Mutating a minibinder against the bacterial protein ApbE

The target is ApbE, a bacterial protein annotated as a thiamine biosynthesis protein, possibly represented here by a single domain. Its site comprises an exposed strand edge, a neighboring helix and a hydrophobic patch bordered by charged residues.

Target sequence: MEPRTYRHWIEGKDLVPFNVTVRETDLYIRAAANLQRKAHRLVVKYRAQLEGYIRRVPEFMTSLEPIEVPPDAPHIVRQMAEAGQQAGVGPMAAVAGAIAEGVGRELLDFSPEVIVENGGDIFLKVRRQRTVGIYAGKSPLTGKLGLEIGARETPLGICTSSGTVGHSLSFGKADAVVVMAGSTALADAAATAICNRVSKAGDIEAAIGFGRGIGGLKGLVIIIGEDIGAWGDVRLCETSV

Starting binder, 71 residues: MDDDDDFGYIIFRLDPEDDGVVDLTASGGRFEERRVERLLRLYLRVRGLRLAGAFSFDDDGTVFSFELEPL

Predicted structure:
Amino acid sequence: MEPRTYRHWIEGKDLVPFNVTVRETDLYIRAAANLQRKAHRLVVKYRAQLEGYIRRVPEFMTSLEPIEVPPDAPHIVRQMAEAGQQAGVGPMAAVAGAIAEGVGRELLDFSPEVIVENGGDIFLKVRRQRTVGIYAGKSPLTGKLGLEIGARETPLGICTSSGTVGHSLSFGKADAVVVMAGSTALADAAATAICNRVSKAGDIEAAIGFGRGIGGLKGLVIIIGEDIGAWGDVRLCETSV
Amino acid sequence: MDDDDDFGYIIFRLDPEDDGVVDLTASGGRFEERRVERLLRLYLRVRGLRLAGAFSFDDDGTVFSFELEPL
Repeated sequence: MEPRTYRHWIEGKDLVPFNVTVRETDLYIRAAANLQRKAHRLVVKYRAQLEGYIRRVPEFMTSLEPIEVPPDAPHIVRQMAEAGQQAGVGPMAAVAGAIAEGVGRELLDFSPEVIVENGGDIFLKVRRQRTVGIYAGKSPLTGKLGLEIGARETPLGICTSSGTVGHSLSFGKADAVVVMAGSTALADAAATAICNRVSKAGDIEAAIGFGRGIGGLKGLVIIIGEDIGAWGDVRLCETSV
Repeated sequence: MDDDDDFGYIIFRLDPEDDGVVDLTASGGRFEERRVERLLRLYLRVRGLRLAGAFSFDDDGTVFSFELEPL
């Protein structure tokens, strides 16, 4: 069981919250109705597709480098492989984002608004502006900054990677790397790839340059210690949680 | 039409050798002065700081330093 050290705060009292837990996958979801049973079935489906593919191709699970997959692989496997290719990392770096996106997009058939949080990785489709808080661990900025997300910017993936918070999800030392993209799988892989390139505050500029070269990113925030870098369509705001 | 050249990046850093100064890097695109000032003041405010002097910004992608004081 993983601690909830990364959970983003998102305004949503007008939405119905529910959780889905399947082994190590733990989603926090908000929608117009309680869709827990549907969401649970979707998580079971995506996990079975991933596990089945990994049994056939064990390298998919272990590789730290991009892997090509055949066109008849399950859609979630192809999404993860493509995200890894675009970001220059192994496909498993996209797994949390890919699950959040797959579940979220399916639930849109039953709810006009859906927010799926898988650890620090968020898929959202909303009808009005919402604030997404940034958690950057021990940084003095934690809990004080958020992202304003307009309805027209969604569906959107917002994924966070950290070298210092939670389990070691990356090799860098950034307190948070937050990436926004239309593909949540891509945002997840890119957050990992960018985080791997930040060991000290002096690395922020080069890491942003790397992220700008990844096609499909809409915005990027890097926090290490007291320092912050931002690029793209990022609307920071003060939060008071 | 969208113009990606309008999306520059910003970096705010506290100078470890000069505790009363913040460095702004603004490069790779164009910026609105009012937006940059708002973001800088937000960053400083959450740190318990404010500018000691006037804000002045040229969007030609240079490094700017600002003197600070406590809120």

The binder's first strand paired with the target strand around Ile228 and Ala230, while its first helix lay over the patch. All structures and outcomes here come from prediction, not measurement, and real binding may differ. Each design mutated the binder and was compared with the template, the best sequence up to that point.

1. Leu42Arg was predicted to impair binding severely. From the binder's helix, leucine had rested against the target's Leu145, Leu236, Cys237 and Glu238, whereas the arginine variant could not be placed with confidence. Despite the nearby glutamate, a charged group probably suited these mostly nonpolar surroundings poorly.

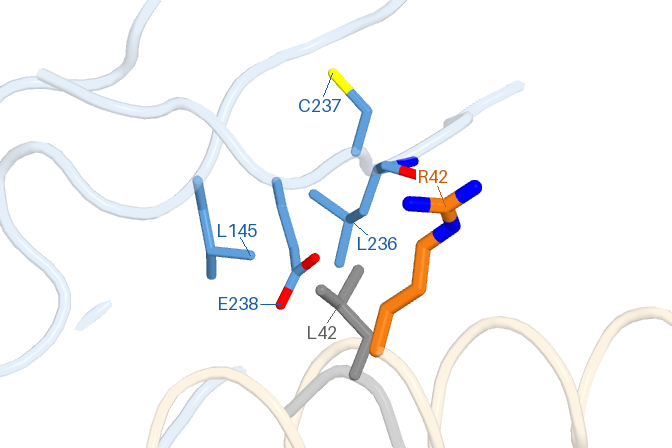
Leu42Arg beside the target's Leu145, Leu236, Cys237 and Glu238, with the old side chain gray, the new one orange and target residues blue. Only one of the repeated predictions is pictured each time, with dashes for its possible hydrogen bonds; the text counts only contacts that most of the models share.

2. Asp6Pro was computed to be unfavorable. Neither residue made lasting contact with the target from this loop position, and the binder's Asp5 actually gained a salt bridge to the target's Arg212 and a hydrogen bond to Trp231. The contacts did not explain the decline.

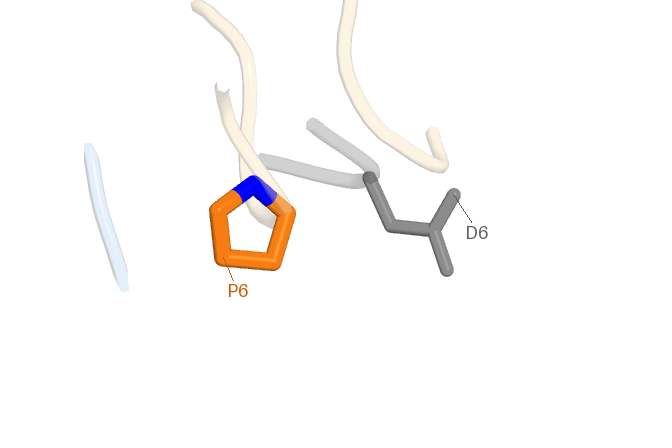
Asp6Pro, with no target residue near enough to show.

3. With Tyr43Trp, the modelled interface deteriorated sharply. This helix tyrosine had packed against the target's Leu141, Glu226 and Ile228 and hydrogen bonded to the Glu226 backbone. Tryptophan gave no reliable binding arrangement, perhaps because its larger ring system could not reproduce that combination of fit and hydrogen bonding.

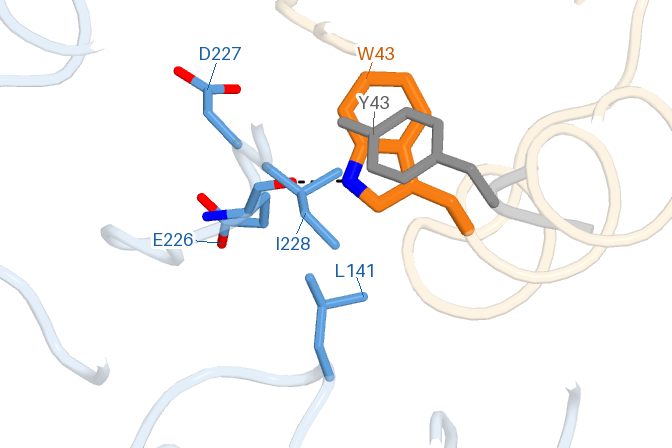
Tyr43Trp beside the target's Leu141, Glu226, Asp227 and Ile228.

4. Tyr43Ser was predicted to destabilize the complex greatly, and the binder's placement was again uncertain. Serine has a hydroxyl too, but presumably lacked both the reach to the target's Glu226 backbone and a ring to cover Leu141 and Ile228.

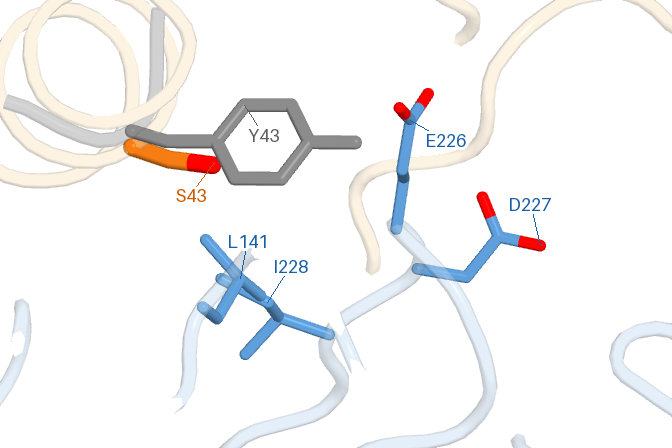
Tyr43Ser with the target's Leu141, Glu226, Asp227 and Ile228.

5. Arg35Pro reduced predicted binding. Arginine had hydrogen bonded to the target's Val234 backbone, while proline made no persistent contact. The binder's Tyr9 also left the target's Arg212, although Phe7 gained packing on Gly232. The missing bond may have mattered, as may proline's tendency to distort a helix.

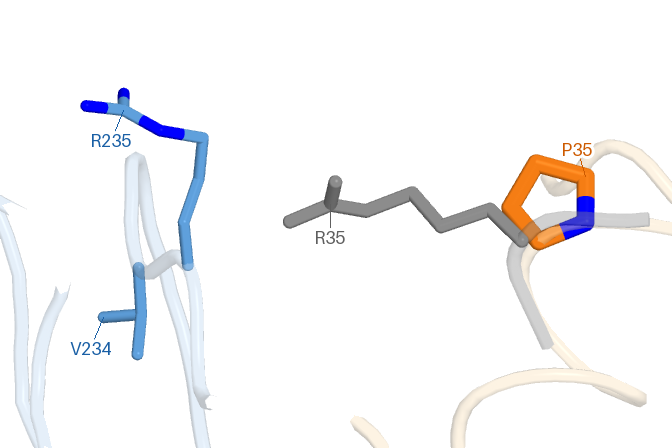
Arg35Pro near the target's Val234 and Arg235.

6. Ile11Met was computed to be highly unfavorable. From the binder's strand, isoleucine had packed against Ile204, Glu205 and Ile208 of the target helix, as well as Gly229. No dependable complex emerged with methionine. Both are hydrophobic, so the likely difference was shape: isoleucine is branched and favors strands, while methionine is long and flexible.

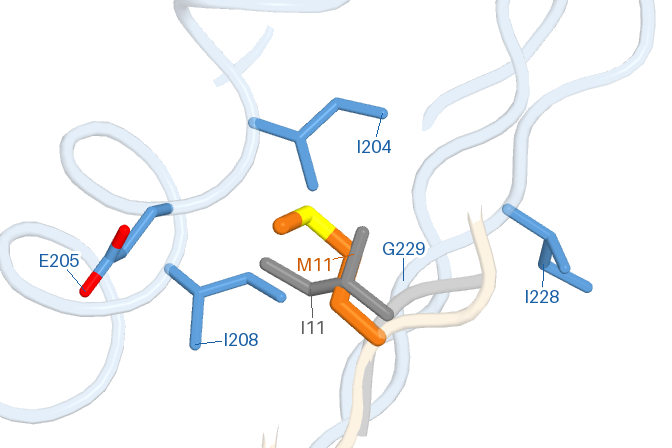
Ile11Met among the target's Ile204, Glu205, Ile208, Ile228 and Gly229.

7. Gly28Gln left predicted binding essentially unchanged. The loop's backbone hydrogen bond to the target's Arg212 disappeared, as did the contacts of binder Tyr9 with Arg212, Arg35 with Val234 and Leu39 with Leu236. Meanwhile, binder Phe7 packed on the target's Gly232 and Gly8 formed a backbone hydrogen bond with it, possibly compensating. The template kept glycine.

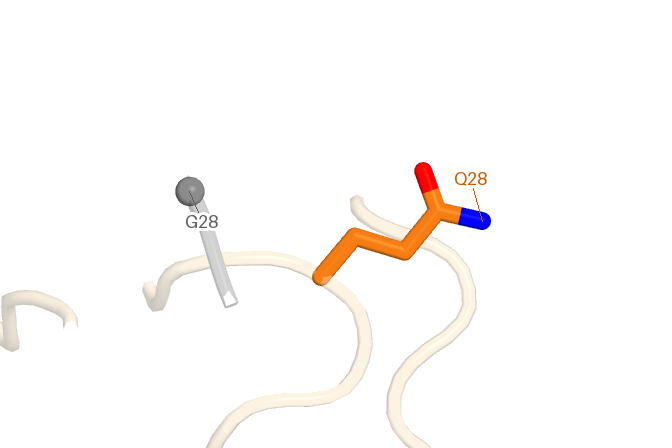
Gly28Gln, with the old binder overlaid on the new pose and no target residue close enough to draw.

8. Leu42Gly was predicted to impair binding heavily, leaving no trustworthy pose. Glycine offered no side chain to cover the target's Leu145, Leu236 and Cys237, and it tends to loosen helices. Together with the arginine result, this suggested that the position needed nonpolar bulk.

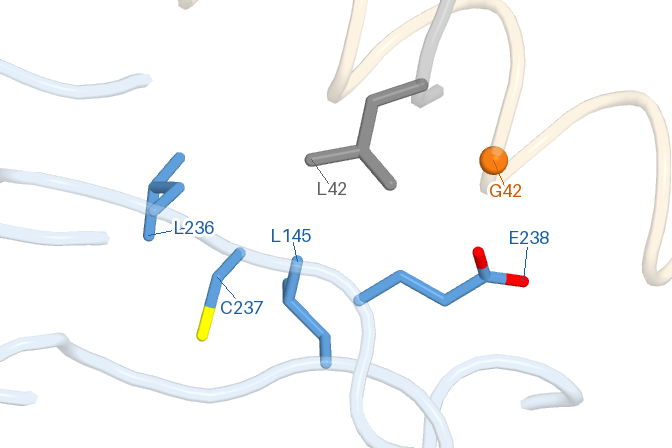
Leu42Gly facing the target's Leu145, Leu236, Cys237 and Glu238.

9. With Arg13Ala, the modelled interface deteriorated. The strand arginine had packed on the target's Ala201 and Asp227 and formed a salt bridge with the latter, while alanine kept only the Asp227 packing. Binder Tyr9 and Gly28 also lost the target's Arg212, and Ile11 lost Gly229, though Phe7 gained Gly232. A long, positive side chain seemed better suited to this acidic neighbor.

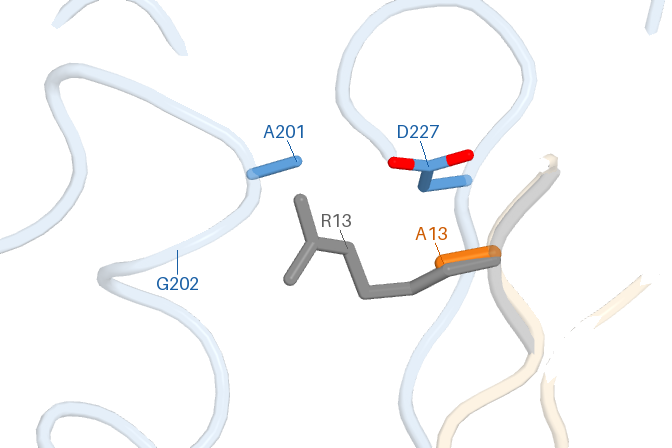
Arg13Ala near the target's Ala201, Gly202 and Asp227.

10. Phe12Leu was predicted to improve binding. Like phenylalanine, leucine packed on the target's Ile228 and paired with its backbone, and the only contact change was that binder Ile11 stopped packing on Gly229. The smaller side chain may have fitted more comfortably, but the contacts offered no clear explanation. This design became the template.

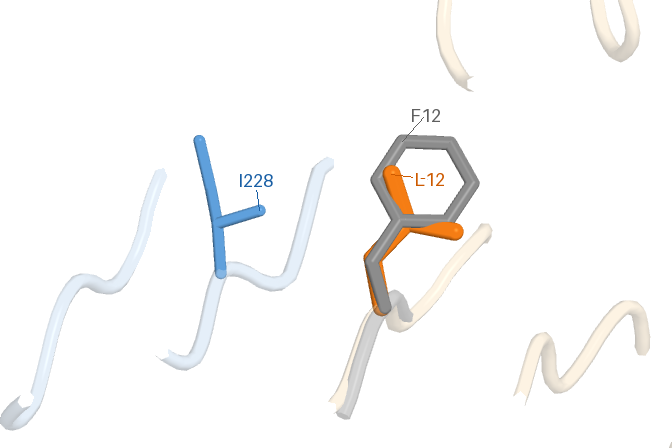
Phe12Leu next to the target's Ile228.

11. Tyr9Trp was computed to be unfavorable relative to the new template. Tryptophan retained the strand tyrosine's packing on the target's Glu205, Ile208 and Trp231, but lost both the Arg212 contact and the hydrogen bond to Glu205. The tyrosine hydroxyl was probably useful beside that carboxylate.

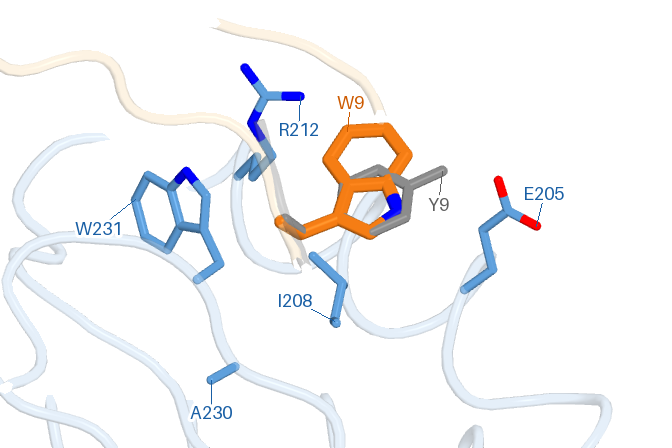
Tyr9Trp with the target's Glu205, Ile208, Arg212, Ala230 and Trp231.

12. Phe7Asn made no appreciable difference to predicted binding. In the template, this loop phenylalanine only grazed the target's Arg212 and Trp231, and asparagine just brushed Trp231. Binder Ile11 lost its packing on the target's Ile208 without evident cost. The aromatic ring appeared dispensable, but the mutation was not carried forward.

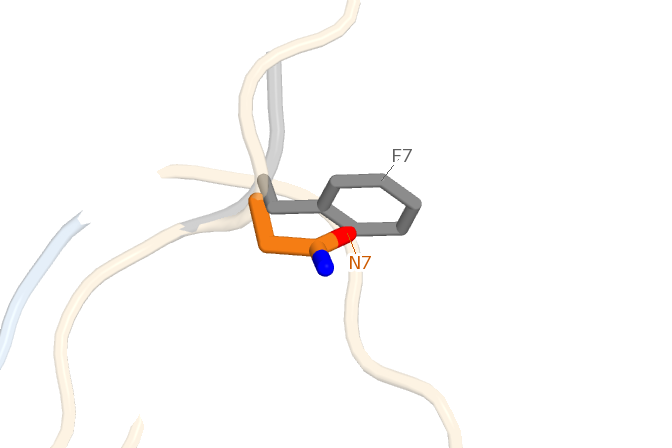
Phe7Asn, with no target residue within drawing range.

13. Tyr43His was predicted to destabilize the complex markedly. Histidine kept the hydrogen bond to the target's Glu226 backbone and the packing on Ile228, but no longer packed on Leu141 or Glu226. Binder Arg47 also lost the target's Pro140. Considered with tryptophan and serine, this implied that hydrogen bonding alone was insufficient and that tyrosine's particular size and shape mattered.

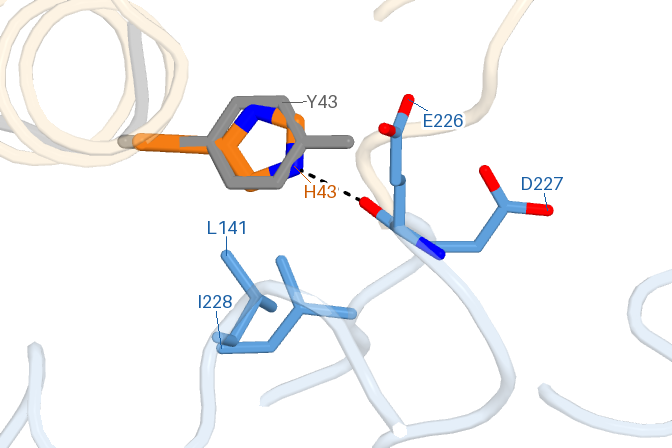
Tyr43His beside the target's Leu141, Glu226, Asp227 and Ile228.

14. With Asp19Asn, the modelled interface improved. Neither residue touched the target consistently, but binder Phe7 gained a backbone hydrogen bond to the target's Trp231, and Pro16 now packed on Glu226. The effect was presumably indirect, through a change in loop shape or less negative charge on a binder approaching Glu226 and Asp227. This design, carrying Phe12Leu/Asp19Asn, became the template.

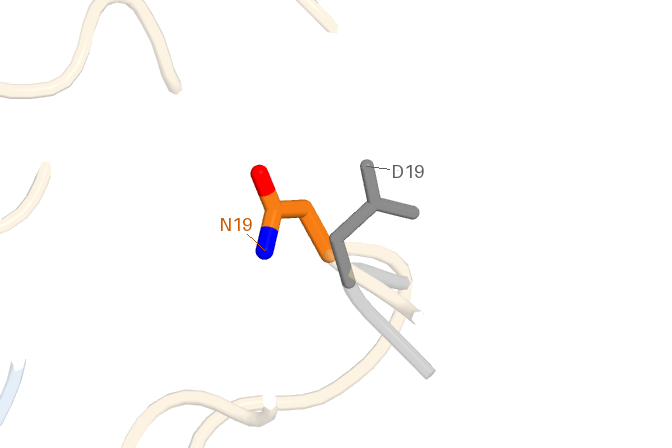
Asp19Asn, with no target residue near enough to appear.

15. Predicted binding fell steeply with Leu14Glu. The loop's backbone hydrogen bond to the target's Asp227 survived, but the new glutamate lay against Glu226, bringing two negative charges together. Binder Pro16 lost its packing on that residue, and Arg47 lost both its salt bridge to it and its contact with Pro140. Repulsion was the likely cause.

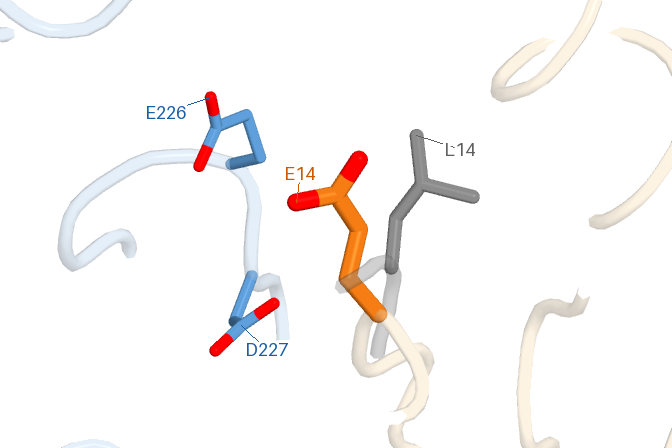
Leu14Glu near the target's Glu226 and Asp227.

16. Gly8Ala was computed to be strongly unfavorable. Glycine had only skimmed the target's Trp231, and alanine lightly touched Ala230 and Trp231. However, binder Phe7 lost its backbone hydrogen bonds to the target's Arg212 and Trp231, and Pro16 left Glu226. Glycine may have allowed a backbone conformation at the entrance to the strand that alanine could not readily adopt.

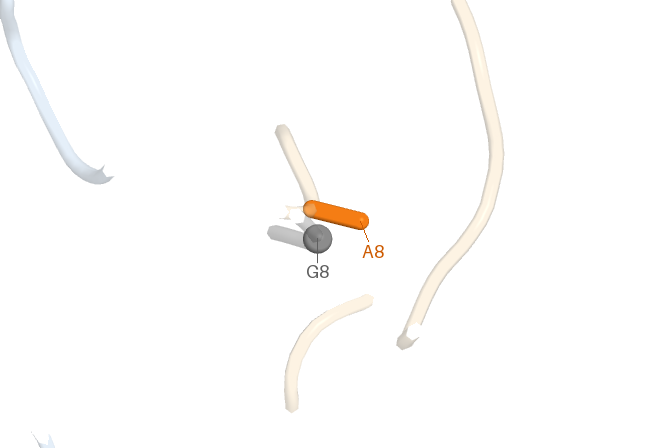
Gly8Ala, with no target residue close enough to display.

17. Ile10Lys was predicted to impair binding drastically. Isoleucine's only contact had been a backbone hydrogen bond with the target's Ala230, which lysine could in principle also make, yet no convincing pose was found. The contacts did not account for this, although losing a branched hydrophobic residue may have unsettled the binder's own strand.

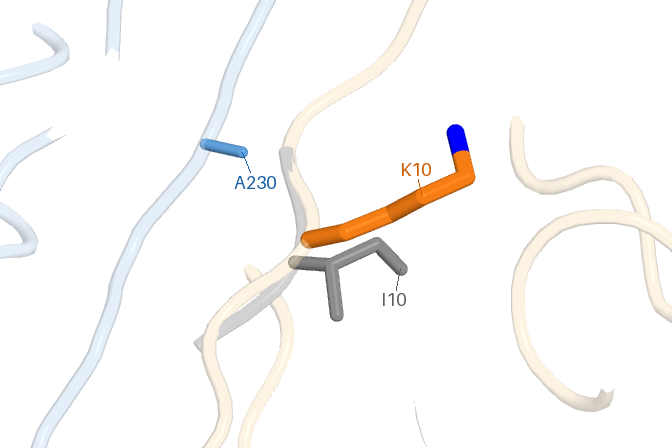
Ile10Lys opposite the target's Ala230.

18. Tyr9Trp, now on the template containing Asn19, greatly reduced predicted binding. This time tryptophan packed on all of tyrosine's target partners, Glu205, Ile208, Arg212 and Trp231, but again made no hydrogen bond to Glu205. Binder Phe7 also lost its backbone bonds to Arg212 and Trp231, and Pro16 its packing on Glu226. The missing Glu205 bond was common to both tryptophan designs, making it a plausible contributor.

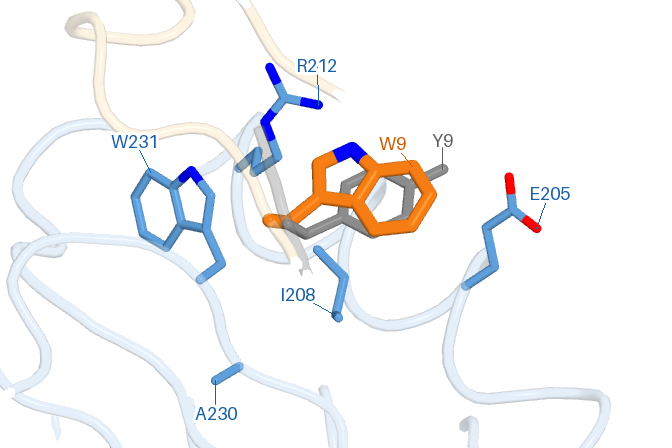
Tyr9Trp among the target's Glu205, Ile208, Arg212, Ala230 and Trp231.

The best design overall was Phe12Leu/Asp19Asn, from design 14. Its predicted binding was far better than that of the starting binder, and its interface was modelled with confidence.

Final sequence: MDDDDDFGYIILRLDPEDNGVVDLTASGGRFEERRVERLLRLYLRVRGLRLAGAFSFDDDGTVFSFELEPL

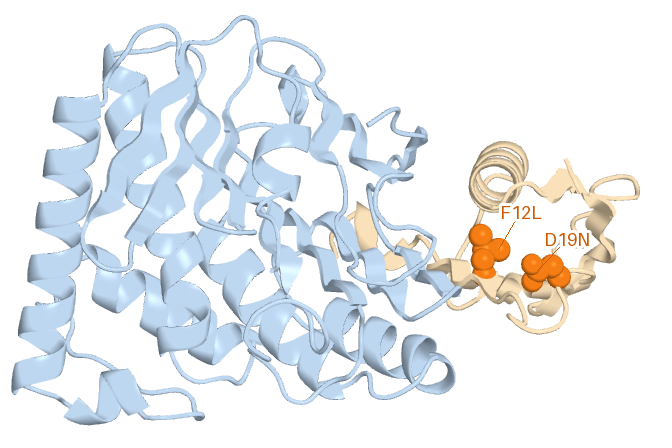
The final complex, with the target pale blue, the binder pale orange and the side chains of Leu12 and Asn19 as orange spheres.

Against this target, the predictions favored a binder strand pairing through positions 10 and 12 with the target's Ala230 and Ile228, with isoleucine at 10 and leucine rather than phenylalanine at 12. Along that strand, they favored tyrosine at 9 to hydrogen bond to the target's Glu205, branched isoleucine at 11 against its helix, and arginine at 13 beside Asp227, although that salt bridge was absent from the final model. On the binder's helix, they preferred leucine at 42 over the target's Leu145 and Leu236, tyrosine at 43 across Leu141 and Ile228, and arginine over proline at 35. The binder's Arg45 and Arg47 formed salt bridges with the target's Glu238 and Glu226, but were not varied.

In the binder's loops, the predictions favored glycine at 8 and asparagine at 19, and tolerated the substitutions tried at 7 and 28. They argued against negative charge at 14 next to the target's Glu226, charge or loss of bulk at 42, proline at 6 or 35, and even similar-looking replacements for Tyr9, Ile11 and Tyr43.